Nanobody designs against a Priestia CAP domain protein

The target is a CAP domain-containing protein from the bacterium Priestia.

Target sequence: MKSRSSKSKRIANSVTEYQSKKSRISKVSNSADFSFPHQSFQEQVVALVNVERKRPDIAPLMINLNLSKVANLKAADMRDNNYFSHYSPQYGTPFEMLKNFGGSYQYAAENIAAGYITPQAAFEGWKNSPSHYASMLNANYKYTGIGYVLGLESNRYKAYWVQLFKG

Starting nanobody sequence: QVQLQESGGGLVQPGGSLRLSCAASGRYFSTSNVSWFRQAPGKEREFVAVARPGGGGTFYADSVQGRFTVSRDDAKNTVYLQMNSLKPEDTAVYYCAIEVLLGDWSARQYWGQGTQVTVSS

Predicted starting complex, target first:
């Protein structure tokens, strides 16, 4: 098994339809350039995403604690059942998980990643993938949540990341 | 574009039954999950039941399991919610929602306007 798979990094194939909708005014921090070292990994990823949203003048995403809980549940599910896929054998699709655990939405999406051990690296992995990046910039989303777990010795990847979006 | 129209709500005594219908327009019905949600005054909208497409089955919230049955008629683009053994706690506006996959693990839900169910002695 292995933690030595630090060279093994993966972004799930995910292409999000990007639709520009009206931006909402938000006071979620837009300070990715001003991140402090003691911020949680979730706060660091969201801050980086919100810097990207500022340039095209799209409202920042706000952290939603229920989304964070669902994202952590998904990340742990991938770790504990040793798979990497948007489809959970236990919970189904991200949208089924959101219905059962995260409430209602008009728009939703999921980004997943594995093998990255810092918030900056996971963010850059998604940014360098056009479909994952489109989800970060989609104006229909208002809320986000980040899940992060370290891999077990039996896992192929050192860490698992999930970002959920909804609006 | 998808539009949803619920019907069949009303006033019923505890222990009674109602059958809700949700008629959908558009091309997505036969390939999409269609769900019922409800919202009681002052509470968040909560999941009730889902009818999956293509014989994928049904799933229910614990609070309605055994009392409610969801079914779908793809020829009529309609989902039904048979509600039996109704309790005052079932009082809510009932909404149907259709989950349209947009690709790349993103989705949009379209919502109906809701139909009121009131269970009162």
């Amino acid at each position: 098994m292995k933690s030595r798979s630090s060279k093994s990094k993966r972004i799930a194939n995910s292409v999000t339809e990007y639709q520009s909708k009206k931006s909402r005014i938000s006071k979620v921090s837009n300070s990715a350039d001003f991140s402090f070292p003691h911020q949680s990994f979730q706060e660091q990823v969201v801050a980086l995403v919100n810097v990207e949203r500022k340039r095209p003048d799209i409202a920042p995403l706000m952290i939603n604690l229920n989304l964070s809980k669902v994202a952590n549940l998904k990340a742990a599910d991938m770790r504990d059942n040793n798979y990497f896929s948007h489809y959970s054998p236990q919970y189904g699709t991200p949208f089924e998980m959101l219905k059962n655990f995260g409430g209602s939405y008009q728009y939703a999406a999921e980004n997943i990643a594995a093998g990255y051990i810092t918030p900056q690296a996971a963010f850059e992995g998604w940014k360098n993938s056009p479909s994952h990046y489109a989800s970060m910039l989609n104006a229909n989303y208002k809320y986000t949540g980040i899940g992060y777990v370290l891999g077990l010795e039996s896992n192929r990847y050192k860490a698992y990341w999930v970002q959920l979006f909804k609006g | 574009q998808v539009q949803l129209q619920e019907s069949g709500g009303g006033l019923v005594q505890p222990g009674g039954s109602l059958r809700l219908s949700c008629a959908a327009s558009g091309r997505y019905f036969s390939t999409s999950n269609v769900s019922w949600f409800r919202q009681a005054p002052g509470k968040e909208r909560e999941f009730v039941a889902v009818a999956r497409p293509g014989g994928g089955g049904t799933f229910y919230a614990d609070s309605v399991q055994g009392r409610f049955t969801v079914s779908r008629d793809d020829a009529k683009n309609t989902v039904y919610l048979q509600m039996n053994s109704l309790k005052p706690e079932d009082t809510a506006v009932y909404y149907c929602a259709i989950e349209v996959l947009l690709g790349d693990w993103s989705a949009r839900q379209y919502w109906g306007q809701g139909t009121q169910v009131t269970v009162s002695s």

The site includes a target helix bearing Phe95, Glu96, Lys99 and Asn100, and a strand from Gln106 to Glu110. The starting binder's CDR3 loop pairs with that strand through backbone hydrogen bonds, while CDR2, CDR3 and framework side chains meet the helix. Numbering is sequential along each chain and follows no antibody scheme.

All structures and outcomes here are computed predictions, untested by experiment. Each design makes one or two swaps in the template, meaning the best binder so far.

Design 1. Could Leu102 to Met with Arg108 to Pro boost predicted affinity? Result: No, it likely reduces it greatly. In the template's CDR3, Leu102 touches target Glu17, and Arg108 lies against target Tyr107 and hydrogen bonds to it. The variant has no reliable placement. Proline cannot make that side-chain bond and may distort the paired backbone, though neither swap is tested alone. The template stays.

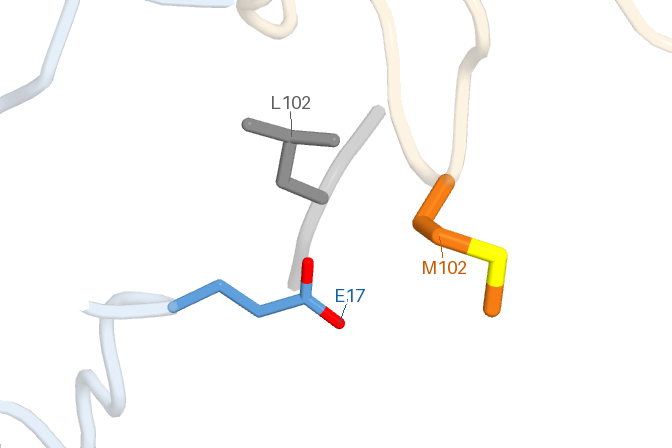
Leu102 to Met near target Glu17, overlaid on the template's pose, with the old side chain gray, the new one orange and target residues blue. The close-ups each come from a single predicted structure, whose polar contacts are dashed; a bond that most other predictions lack is treated as absent in the text.

Design 2. Should I expect Val34 to Met with Gln109 to Glu to leave binding intact, or change it? Result: The prediction is a change for the better. Binder position 34, in CDR1, has no steady target contact before or after. In CDR3, Glu109 keeps glutamine's packing against target Tyr105 and backbone bond to Gln106, and adds a salt bridge to target Lys99. That charge pairing plausibly helps, although Met34 may contribute indirectly. Both swaps enter the template.

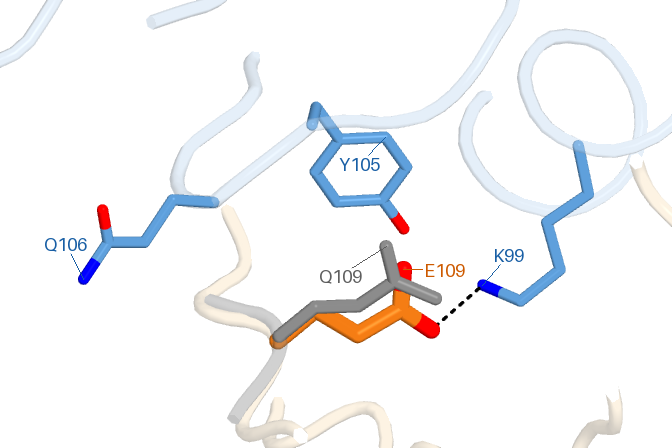
Gln109 to Glu, with target Lys99, Tyr105 and Gln106.

Design 3. How would you describe the impact of Arg52 to Thr on binding? Result: Strongly negative, by prediction. Arg52, in CDR2, forms a salt bridge with target Glu96. Threonine is short and uncharged, and the variant finds no convincing bound position, suggesting that arginine anchors this loop to the helix. Arg52 stays.

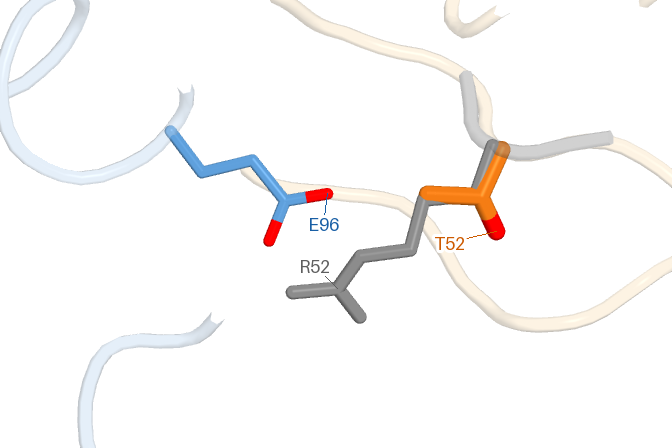
Arg52 to Thr near target Glu96, overlaid on the template's pose.

Design 4. Should the variant with Phe59 to Lys and Ser106 to Ile bind worse than the template? Result: Yes, it is predicted to bind far worse. Phe59 in CDR2 rests against target Glu96 and Asn100, and Ser106 in CDR3 against target Ala109. The variant's contacts are uncertain. Branched isoleucine may crowd the paired strands, or lysine may pack poorly on the helix. Neither swap is kept.

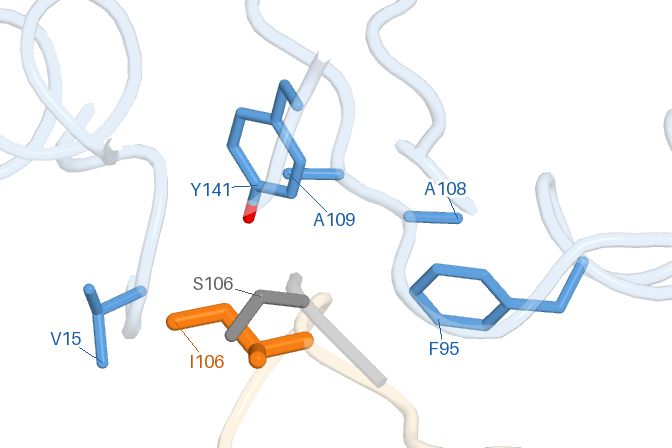
Ser106 to Ile, with target Phe95, Ala108, Ala109 and Tyr141.

Design 5. Does Phe59 to Ile improve binding to the target? Result: Yes, predicted binding improves. The smaller, still hydrophobic CDR2 side chain keeps touching target Glu96 but leaves Asn100, and binder Trp105 loses contact with target Thr93. These losses do not explain the gain. Ile59 joins the template.

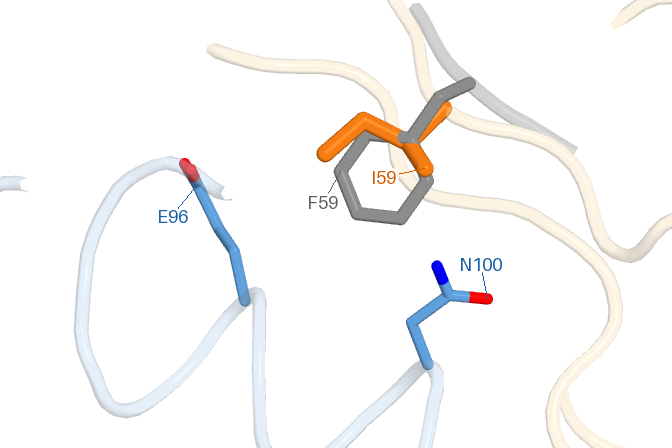
Phe59 to Ile, with target Glu96 and Asn100.

Design 6. Could Asp104 to Glu with Glu109 to Ile, both in CDR3, strengthen binding? Result: No, modelled binding drops sharply. Binder position 104 loses its contact with target Ser131. Ile109 keeps the backbone bond and packs against target Tyr105 and Gln106, but cannot form the salt bridge to Lys99. Framework Phe37 and Phe47 lose target Ser104 and Asn100 respectively, while binder Trp105 regains target Thr93. The missing charge pair is a plausible cause, though not isolated. The template is unchanged.

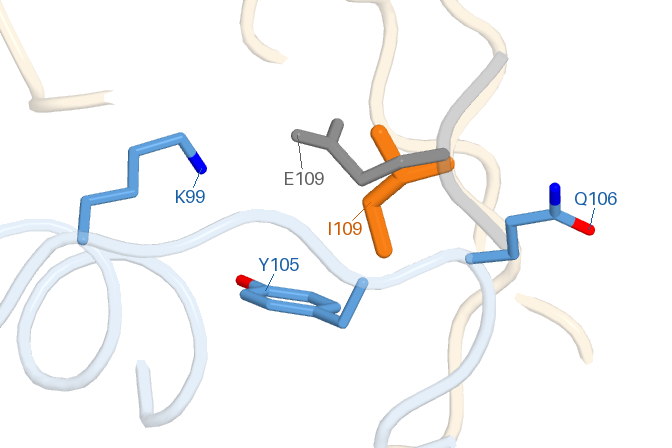
Glu109 to Ile, with target Lys99, Tyr105 and Gln106.

Design 7. Should I expect Arg52 to Lys with Ala107 to Phe to preserve binding, or change it? Result: Expect a large change for the worse. The template's Arg52 pairs with target Glu96, while Ala107 in CDR3 sits against target Phe95 and bonds to the backbone of Ala108. No dependable complex emerges for the variant. Lysine keeps the charge but may lack arginine's reach, and phenylalanine may be too large for alanine's space. Both swaps are dropped.

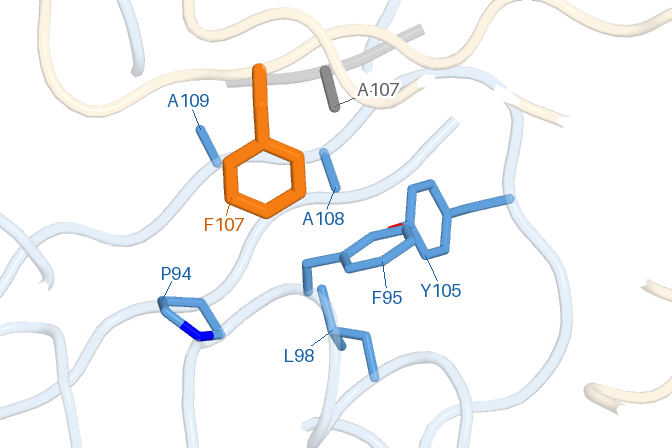
Ala107 to Phe, with target Pro94, Phe95, Leu98, Tyr105 and Ala108.

Design 8. What is the impact of Asn33 to Asp with Ser106 to Leu on binding? Result: Very negative, as computed. Asn33 in CDR1 hydrogen bonds to target Glu96, and binder Ser106 touches target Ala109. The variant cannot be placed with confidence. Aspartate could repel that glutamate, and leucine could crowd the strand, so either may be responsible. The template stands.

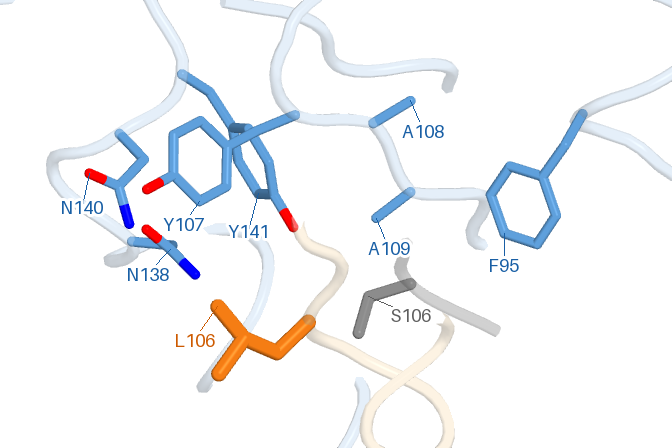
Ser106 to Leu near target Tyr107, Ala108, Ala109 and Tyr141, overlaid on the template's pose.

Design 9. In deciding what to keep, should we expect the Glu99 to Ile variant to bind worse than the template? Result: Yes, far worse in the prediction. The binder's Glu99, in CDR3, lies against target Phe95 and forms a salt bridge with target Lys99. Isoleucine offers a hydrophobic surface without the charge, and no clear binding position remains, which suggests that the charge pair matters. Glu99 stays.

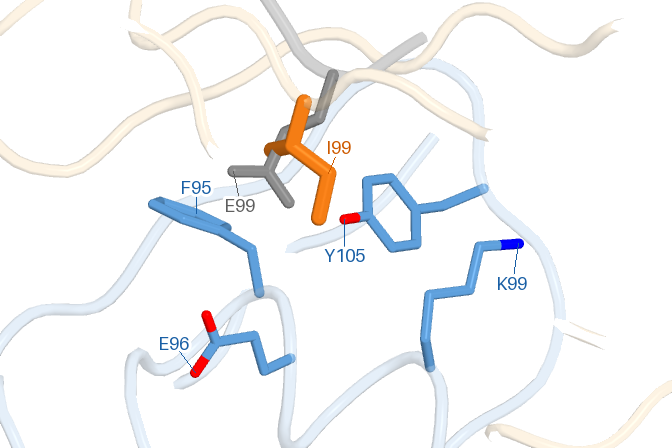
Glu99 to Ile, with target Phe95, Glu96, Lys99 and Tyr105.

Design 10. Does Ile59 to Val with Arg108 to Val improve binding? Result: No, it makes predicted binding much worse. The template's Ile59 touches target Glu96, and its Arg108 packs and hydrogen bonds with target Tyr107. The new contacts cannot be trusted. Valine shortens both side chains and cannot supply arginine's hydrogen bond, so either contact may suffer. Neither swap carries forward.

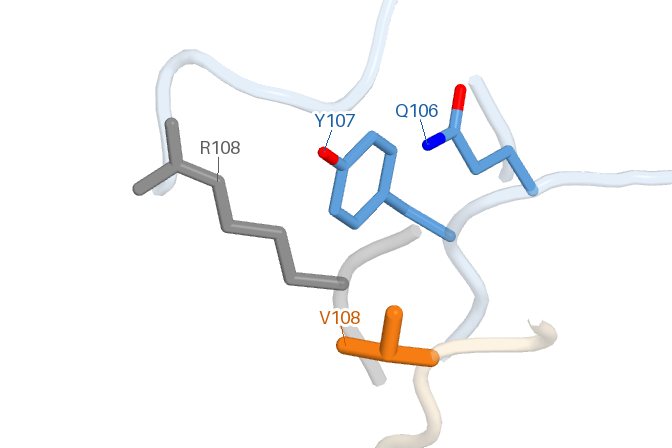
Arg108 to Val, with target Gln106 and Tyr107.

Design 11. Would Ile59 to Pro with Arg108 to His leave binding intact, or alter it? Result: It is expected to alter it, much for the worse. The template's contacts with target Glu96 and Tyr107 give way to an uncertain arrangement. Proline may strain the CDR2 backbone, and histidine is shorter than arginine and usually neutral. Their effects cannot be separated, and the template stays.

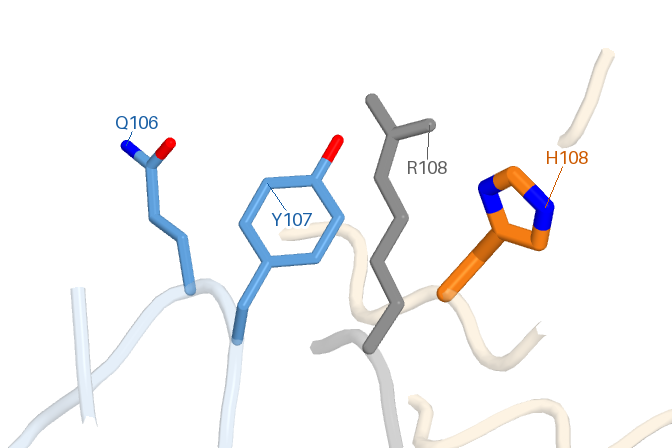
Arg108 to His near target Gln106 and Tyr107, overlaid on the template's pose.

Design 12. How would you describe the effect of Arg52 to Tyr with Ser106 to Thr? Result: Heavily negative for modelled binding. The variant has no credible fit on the target. Tyrosine cannot replace the salt bridge to target Glu96, a loss that design 3 suggests could suffice. The effect of threonine's extra methyl beside target Ala109 therefore remains unknown. Both swaps are discarded.

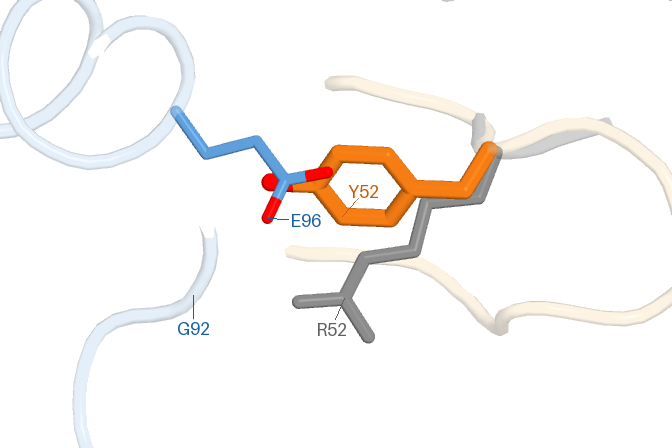
Arg52 to Tyr near target Gly92 and Glu96, overlaid on the template's pose.

Design 13. May I ask whether the variant with Arg52 to Tyr and Ile59 to Thr should bind worse than the template? Result: Yes, computed binding is far worse. Both original CDR2 residues meet target Glu96, one by charge and one by packing, and the variant's position is unresolved. The lost arginine is again a likely cause, though the smaller, polar threonine may add to it. The template holds.

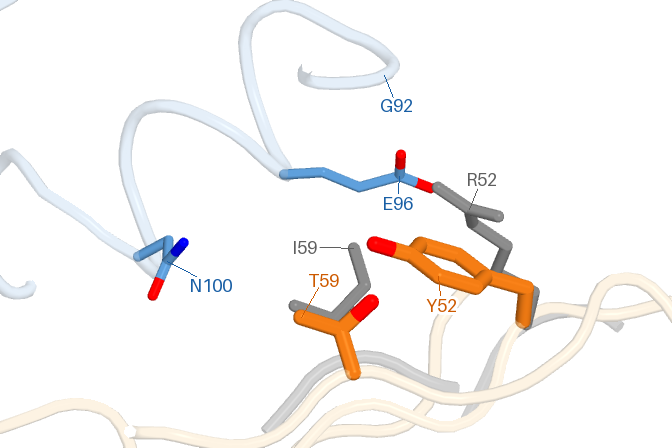
Arg52 to Tyr and Ile59 to Thr near target Gly92, Glu96 and Asn100, overlaid on the template's pose.

Design 14. Does Asp104 to Glu with Arg108 to Lys improve binding? Result: Yes, it is predicted to. Both CDR3 swaps preserve charge and contacts: Glu104 touches target Ser131, and Lys108 packs and hydrogen bonds with target Tyr107. The contacts thus leave the gain unexplained, and neither swap can be credited alone. Since Glu104 is tolerated here, Ile109 becomes the likelier culprit in design 6. Glu104 and Lys108 enter the template.

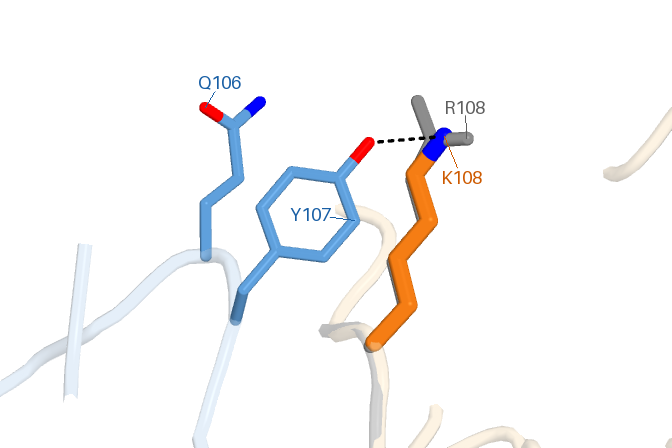
Arg108 to Lys, with target Gln106 and Tyr107.

Design 15. Could Trp105 to Gln with Lys108 to Tyr boost affinity? Result: No, predicted affinity falls steeply. Trp105 in CDR3 nestles against target His86, Thr93 and Pro94 and bonds to the backbone of Glu110, while binder Lys108 engages target Tyr107. The variant has no reliable placement. Glutamine probably cannot replace the broad ring, and tyrosine lacks lysine's charge and flexibility, so either may contribute. Neither is kept.

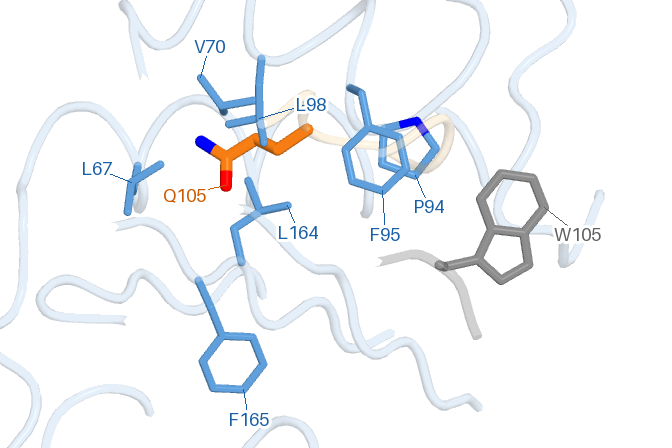
Trp105 to Gln with target Pro94, Phe95, Leu98 and Phe165, overlaid on the template's pose.

The best overall is design 14, predicted to bind far better than the start. It carries Val34 to Met, Phe59 to Ile, Asp104 to Glu, Arg108 to Lys and Gln109 to Glu.

Final sequence: QVQLQESGGGLVQPGGSLRLSCAASGRYFSTSNMSWFRQAPGKEREFVAVARPGGGGTIYADSVQGRFTVSRDDAKNTVYLQMNSLKPEDTAVYYCAIEVLLGEWSAKEYWGQGTQVTVSS

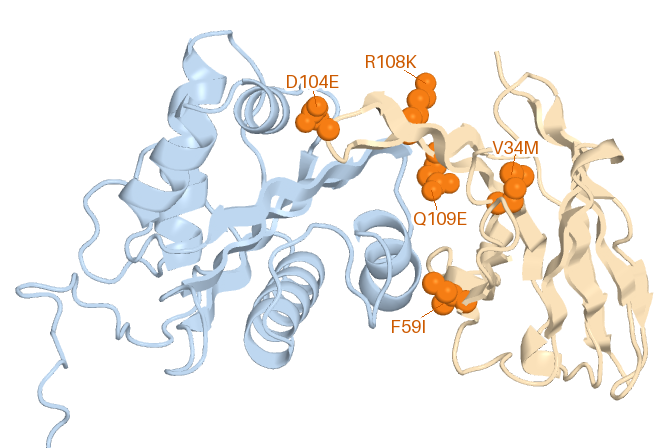
The final complex, with the target pale blue, the binder pale orange and side chains that differ from the start as orange spheres.

What does this target want from a binder? On the helix, the predictions favor complementary charges: binder Arg52 against target Glu96, supported by Asn33 and Ile59, and binder Glu99 and Glu109 around target Lys99. Along the strand, they favor a paired CDR3 backbone with a large aromatic Trp105, small Ser106 and Ala107, and a long, positive side chain at 108 beside target Tyr107. The framework aromatics Phe37, Phe47 and Trp111 add packing, though no design varies them.

The predictions argue most directly against giving up binder Arg52 or Glu99, since a single swap at either is very costly. With less certainty, because the swaps come in pairs, they disfavor an acid at binder position 33, proline at 59 or 108, losing the ring at 105, bulk at 106 or 107, and neutral side chains at 108 or 109.